The target was a DUF4258 domain-containing protein from Candidatus Methanofastidiosa.

Target sequence: MPQNQKNEVQELKEKLKLFSKDNVQYSDHFLIRMAQRDGNLEEVIALLLNPEKLVYFYKEKSNQGEIVYNLHFKISNTKTLKLPVIINRSGHKNLYIITYIMIYEPWKKAAKKWIY

Starting nanobody, numbered sequentially along the chain: QVQLQESGGGLVQAGGSLRLSCAASGNIRNIIATGWYRQAPGKERELVASILIVGLTDYADSVKGRFTISRDNAKNTVYLQMNSLKPEDTAVYYCAAARARPGRNGRPREEDYDYWGQGTQVTVSS

Predicted starting complex, target first:
């Protein structure tokens, strides 16, 4: 993991801590995917707002030109939670969660699929 | 299509209890929320309680602490346990279900509910 990526993760953690529970929004698709994976909404909100477990992210553009932050949280030594989010969607203070992706691999292995 | 069948209504004395059931059938894979609404004669229909597919609940202030919404995933049935009933709870109770839609933020309002049952009468005598 490049050193500037570690600094960027820390900077993003500080940015995420500025949001509150009332700022978290989510799509209907996120609700369905989370239910399929037996996920817990309160735990996801806590991970976002107290993001000590955030270990990696990358950015991409949506079809509508929005920047999507693909957040990776270490859940355990064998599981990584990927949350694609839009920060300050439509100019309002919010964290908009697009979907819920549980990766059944350690986070370093999951991250290496995108870093070559 | 989704069919919703309410049951469990009836006449009960104040202070009593009833449990309403809402059994869902049909193409239910896309349902993200189920709610109970009620309407008394001459009044607007109001939310009583709702439950998201992920288990998060919401209650009207007038029923908090007395009513409990729950879901049995195996039976595709949502329940409303109503305790300490008051005459003011007298109304027709409707079960409603919302399906997933693009562009919503996942918190359905009344207009977001696509399917409605026929209603079950709850009458609380003083």
């Amino acid at each position: 993991m490049p050193q500037n990526q570690k600094n960027e993760v820390q900077e993003l953690k500080e940015k995420l801590k500025l949001f509150s529970k009332d700022n978290v929004q989510y799509s209907d698709h996120f609700l369905i995917r989370m239910a399929q994976r037996d996920g817990n909404l309160e735990e996801v909100i806590a991970l976002l707002l107290n993001p000590e477990k955030l270990v990696y992210f990358y950015k991409e553009k949506s079809n509508q030109g929005e920047i999507v932050y693909n957040l990776h949280f270490k859940i355990s030594n064998t599981k990584t939670l990927k949350l694609p989010v839009i920060i300050n969607r439509s100019g309002h203070k919010n964290l908009y969660i697009i979907t819920y992706i549980m990766i059944y691999e350690p986070w370093k292995k999951a991250a290496k699929k995108w870093i070559y | 299509q989704v069919q919703l069948q309410e049951s469990g209504g009836g006449l009960v004395q104040a202070g009593g209890s009833l449990r309403l059931s809402c059994a869902a059938s049909g193409n239910i894979r896309n349902i993200i929320a189920t709610g109970w609404y009620r309407q008394a004669p001459g009044k607007e229909r109001e939310l009583v309680a709702s439950i998201l597919i992920v288990g998060l609940t919401d209650y009207a202030d007038s029923v908090k602490g007395r009513f409990t919404i729950s879901r049995d995933n195996a039976k595709n049935t949502v329940y409303l346990q109503m305790n300490s009933l008051k005459p003011e709870d007298t109304a027709v109770y409707y079960c409603a279900a919302a399906r997933a839609r693009p562009g919503r933020n996942g918190r359905p309002r009344e207009e977001d509910y696509d399917y409605w049952g026929q209603g079950t009468q709850v009458t609380v005598s003083s």

All structures and binding changes described here were computed predictions, and none was measured.

## Step 1: P108I

The binder's P108, in CDR3, had no steady contact with the target. The P108I variant was predicted to bind better and became the running best. Isoleucine made no steady contact either, but binder V54 and L56 now met target L41, and binder R104 gained a backbone hydrogen bond to target Y96. Removing the proline may have let the loop settle differently.

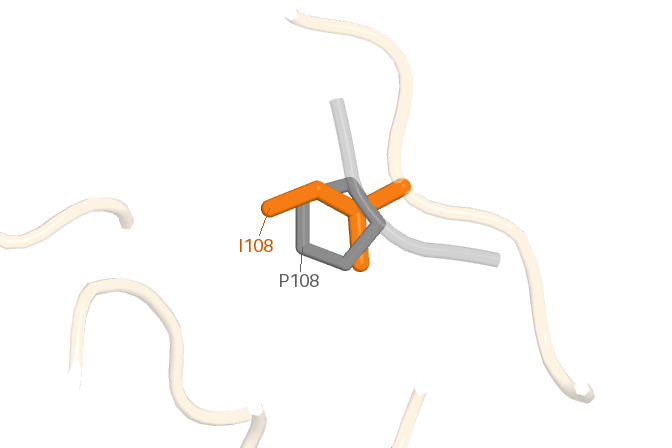
P108I, with the old side chain gray and the new one orange; target residues, blue in close-ups, are too distant to appear here. These views use one predicted model apiece and draw its polar contacts as dashes; the text follows the consensus of the predictions, so the two can differ.

## Step 2: A100P

In CDR3, A100 rested against target D28. The short version for A100P: likely better binding, and the edit was kept. Proline held that contact and also reached target I32. Its compact ring probably added nonpolar contact with the helix while stiffening the loop.

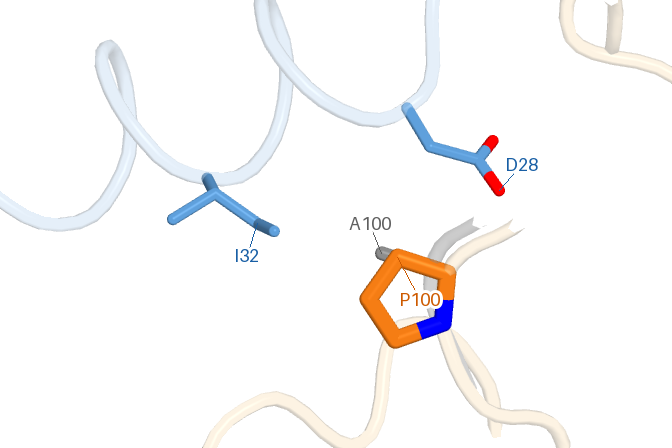
A100P beside target D28 and I32.

## Step 3: P100S/G106N

Two CDR3 residues changed together: P100, which lay against target D28 and I32, and G106, which shared a backbone hydrogen bond with target Y26. The pair greatly worsened predicted binding and was dropped. S100 only grazed target D28, H29 and I32. N106 kept the backbone bond and pressed against target Q25 and Y26, while binder N105 lost its own bond to Y26 and gained one to target R89. Looser packing or disturbed backbone pairing could have been responsible, and the two edits' effects could not be separated.

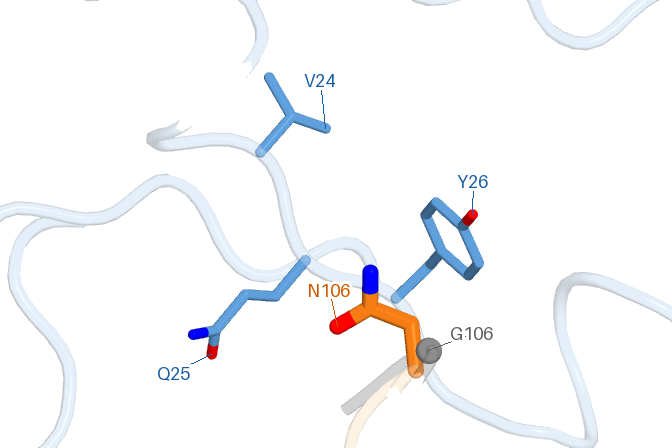
G106N with target V24, Q25 and Y26.

## Step 4: N30G

N30, in CDR1, leaned on target I32. The N30G change decreased the binder's predicted affinity and was not kept. Glycine made no lasting contact, so the cost probably came from lost packing, perhaps along with a more flexible loop.

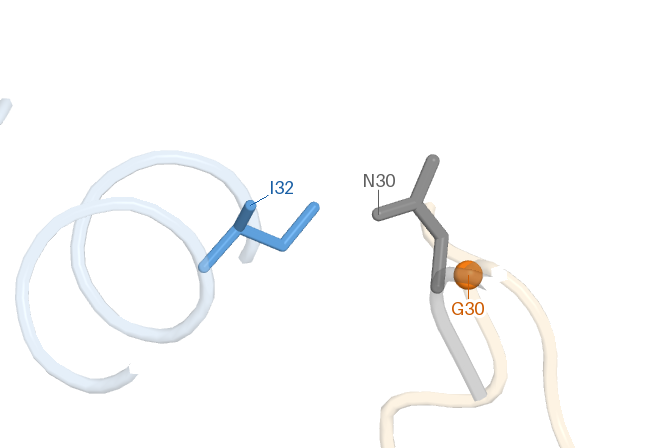
N30G near target I32.

## Step 5: L56G

L56, in CDR2, only brushed target Y26 and L41. The L56G variant was expected to be far less able to bind, and the running best stood. The variant could not be placed on the target with confidence. Such light contacts hardly explained so large a loss; leucine may also have supported the shape of CDR2.

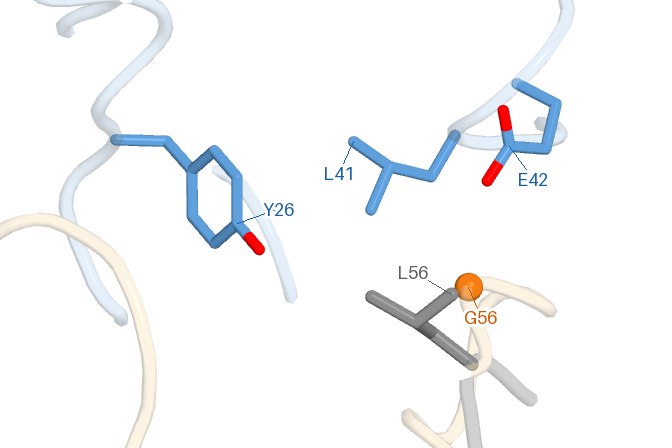
L56G with target Y26, L41 and E42.

## Step 6: R104M

R104, in CDR3, lay against target D28, formed a salt bridge with it and made a backbone hydrogen bond to target Y96. The short version for R104M: likely much worse binding, so arginine stayed. No reliable arrangement of the complex emerged. Methionine is long and flexible but uncharged, which suggested that pairing with the acidic D28 mattered.

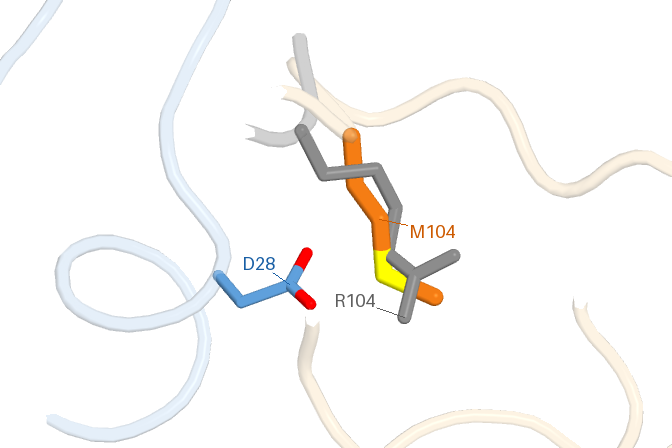
R104M laid onto the earlier design's pose, beside target D28.

## Step 7: P100H

The ring of binder P100 sat against target D28 and I32. P100H sharply worsened modelled binding and was discarded. The binder's position became uncertain. Histidine is bulkier than either proline or alanine and lacks proline's backbone restraint, so it may have fitted poorly against the helix.

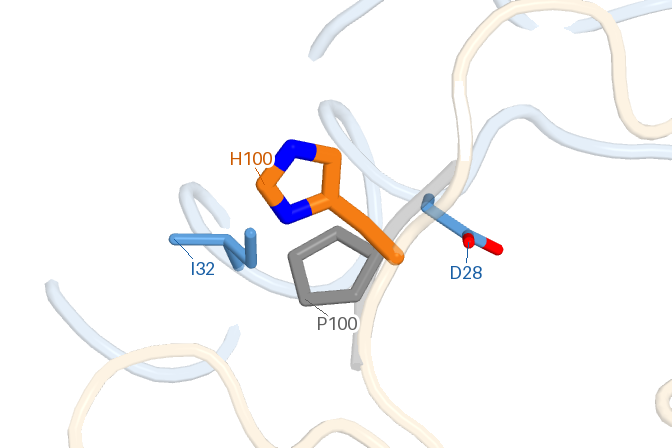
P100H laid onto the earlier design's pose, with target D28 and I32.

## Step 8: N105S

N105, in CDR3, touched target Q25 and paired its backbone with that of target Y26. The N105S change lowered predicted affinity and was left behind. Serine instead hydrogen-bonded to target R89 and met target Y96, and binder G106 also lost its bond to Y26. The new contacts apparently did not make up for the lost pairing with the target's strand.

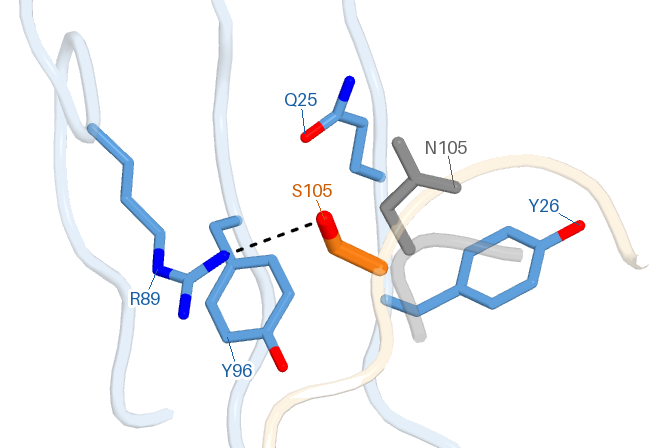
N105S among target Q25, Y26, R89 and Y96.

## Step 9: V54I

V54, in CDR2, nestled against target L31, M34 and A35. The V54I variant was predicted to be better able to bind and became the running best. Isoleucine kept these contacts and added target L41, which valine had not reached consistently. One extra carbon probably filled this hydrophobic patch more completely while preserving the branched shape.

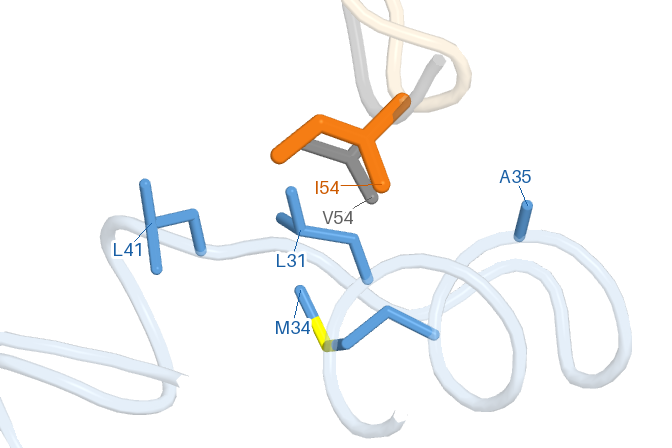
V54I against target L31, M34, A35 and L41.

## Step 10: L56N

Binder L56 still made only glancing contact with target Y26 and L41. The short version for L56N: likely far worse binding, and leucine remained. The variant had no dependable placement on the target. Asparagine is near leucine in size but polar, so this result and L56G together suggested a need for nonpolar bulk.

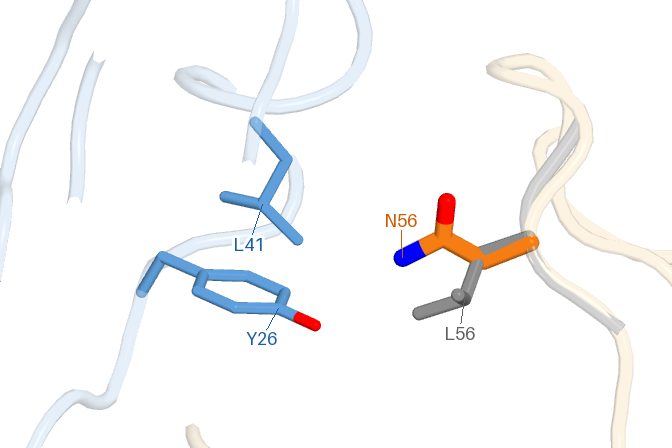
L56N laid onto the earlier design's pose, near target Y26 and L41.

## Step 11: R99K/R109G

In CDR3, R99 grazed target D28, and R109 had no steady partner on the target. R99K/R109G improved predicted binding, and both edits were carried forward. K99 touched D28 just as lightly, and G109 made no steady contact. The contacts did not explain the gain, and neither edit could be credited alone.

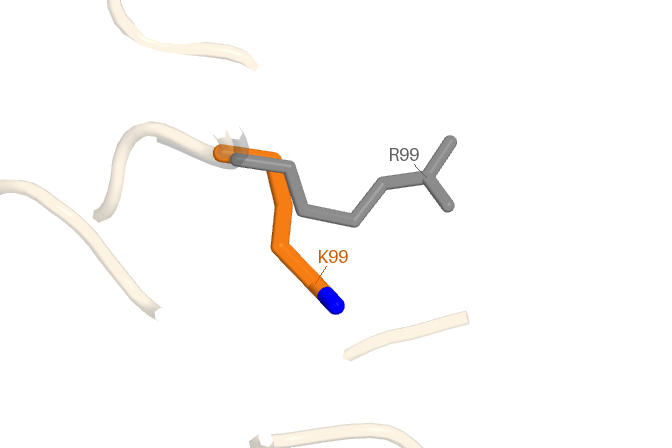
R99K, with no target residue near enough to be drawn.

## Step 12: G106W

Binder G106 met target Y26 through a hydrogen bond between their backbones. The G106W change greatly decreased computed affinity and was rejected. Tryptophan lay against target Q25 and Y26, but neither it nor binder N105 retained a backbone bond to Y26. As may have happened with G106N, adding a side chain seemed to disturb the loop's fit along the strand.

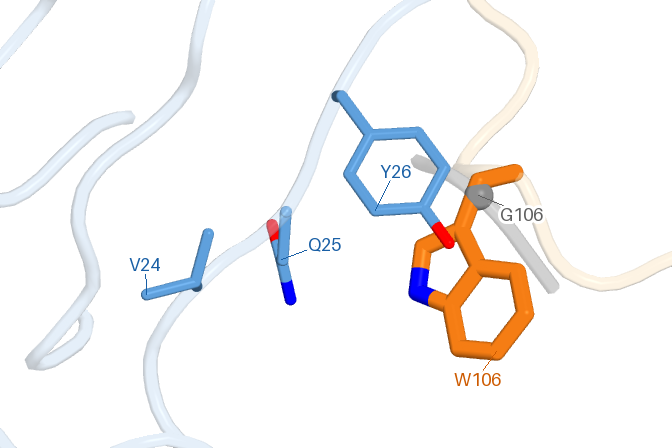
G106W with target V24, Q25 and Y26.

## Step 13: I32Q

The binder's I32, in CDR1, was seated against target D28, L31 and the target's own I32. The I32Q variant was expected to bind far less well and was set aside. Its position on the target could not be settled. A polar amide was probably a poor match for the leucine and isoleucine opposite.

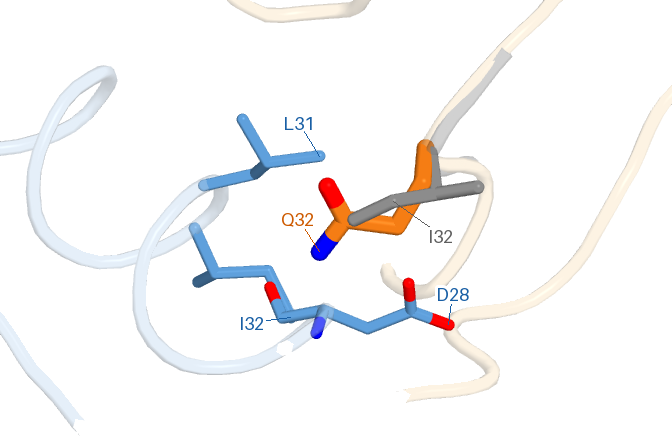
Binder I32Q laid onto the earlier design's pose, with target D28, L31 and I32.

## Step 14: I32Y

The same binder isoleucine, facing target D28, L31 and I32, was changed to tyrosine. The short version for I32Y: likely much worse binding, leaving the running best unchanged. Again no trustworthy complex emerged. Tyrosine offers nonpolar surface, but as a large, flat ring with a polar tip, so the site appeared to prefer a compact aliphatic group.

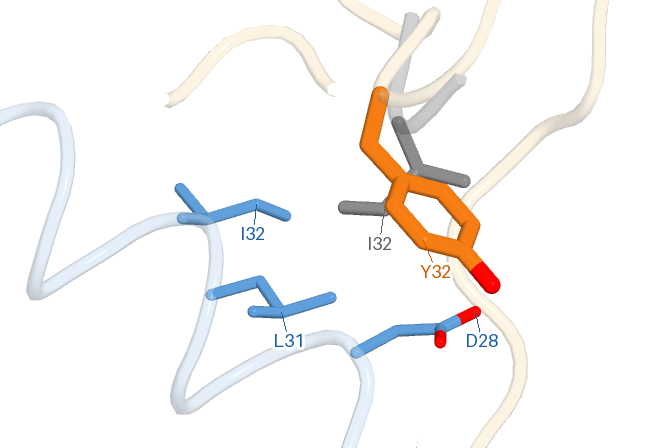
Binder I32Y laid onto the earlier design's pose, facing target D28, L31 and I32.

## Step 15: R101M

R101, in CDR3, made a backbone hydrogen bond to target D28. R101M left predicted binding about the same and was not adopted. Methionine preserved the bond, and binder I53 picked up a contact with target I32. Unlike R104, this arginine seemed to contribute mainly through its backbone, making its charge dispensable.

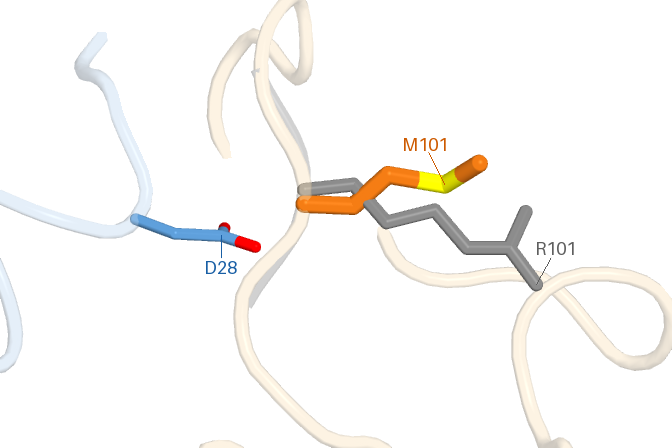
R101M beside target D28.

## Step 16: I53L

I53, in CDR2, bore against target L31 and A35. The I53L change cut predicted affinity steeply, so isoleucine was retained. Leucine kept target A35 but exchanged L31 for target I32. Because the two side chains are isomers, the loss pointed to shape: branching close to the backbone may have been needed to fit against L31.

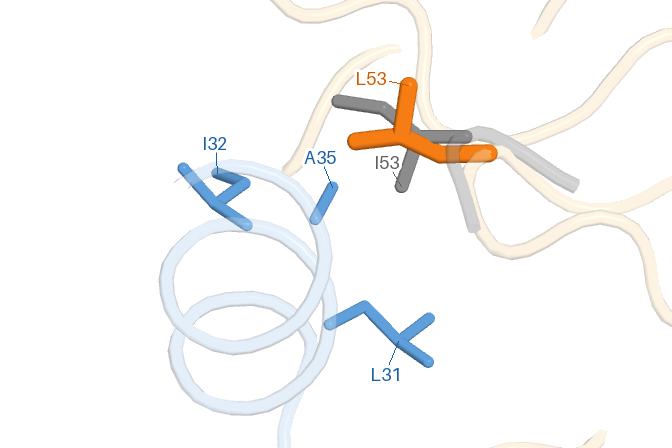
I53L with target L31, I32 and A35.

## Step 17: N105L

Binder N105 still lay against target Q25, with its backbone bonded to target Y26. The N105L variant was predicted to be far less able to bind and was not kept. Leucine gave up both contacts and rested on target Y96, while binder R104 lost its backbone bond to that residue. Both serine and leucine shifted toward Y96, suggesting that asparagine helped align the loop with Y26.

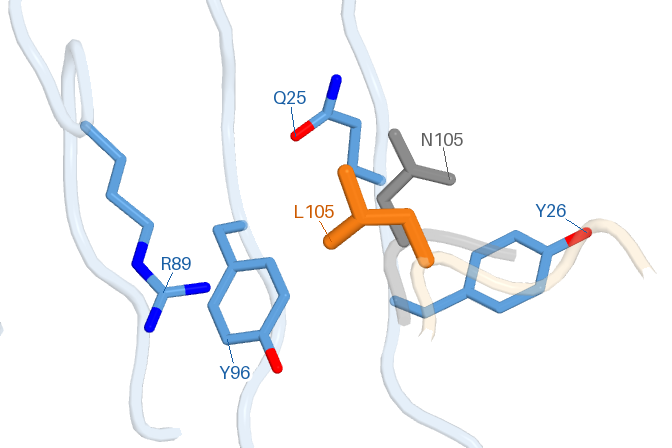
N105L among target Q25, Y26, R89 and Y96.

## The resulting design

The best design overall carried V54I/R99K/A100P/P108I/R109G. It was predicted to bind far better than the starting nanobody, with moderate confidence in the modelled interface.

Final sequence: QVQLQESGGGLVQAGGSLRLSCAASGNIRNIIATGWYRQAPGKERELVASILIIGLTDYADSVKGRFTISRDNAKNTVYLQMNSLKPEDTAVYYCAAAKPRPGRNGRIGEEDYDYWGQGTQVTVSS

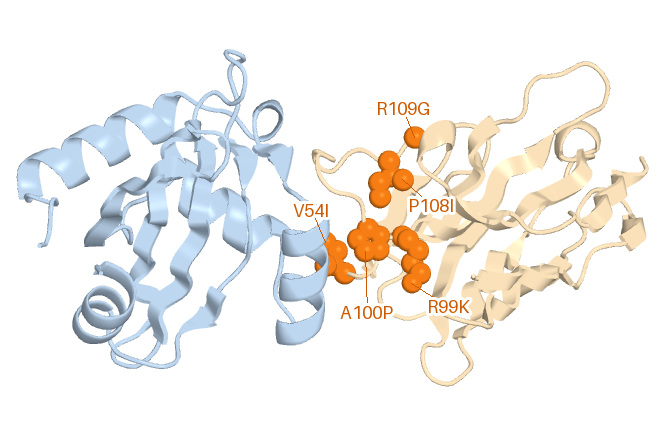
The final complex, with the target pale blue, the binder pale orange and the side chains that differ from the start as orange spheres.

Against the target's helical surface of L31, I32, M34, A35 and L41, the predictions favored closely fitted aliphatic side chains: isoleucine at binder positions 32, 53 and 54, and proline at 100. They also favored keeping binder N30 and, despite its light contact, L56. At target D28 they favored the positive charge of binder R104, whereas position 101 bonded through its backbone and tolerated methionine. Along the target's Q25 and Y26, they favored backbone pairing by binder N105 and G106. P108I and the R99K/R109G pair helped with little direct contact.

The predictions argued against polar or aromatic replacements at the binder's aliphatic positions, glycine at 30 or 56, altered branching at 53 and loss of charge at 104. They also disfavored edits at 105 or 106 that gained new contacts at the expense of backbone bonds to target Y26.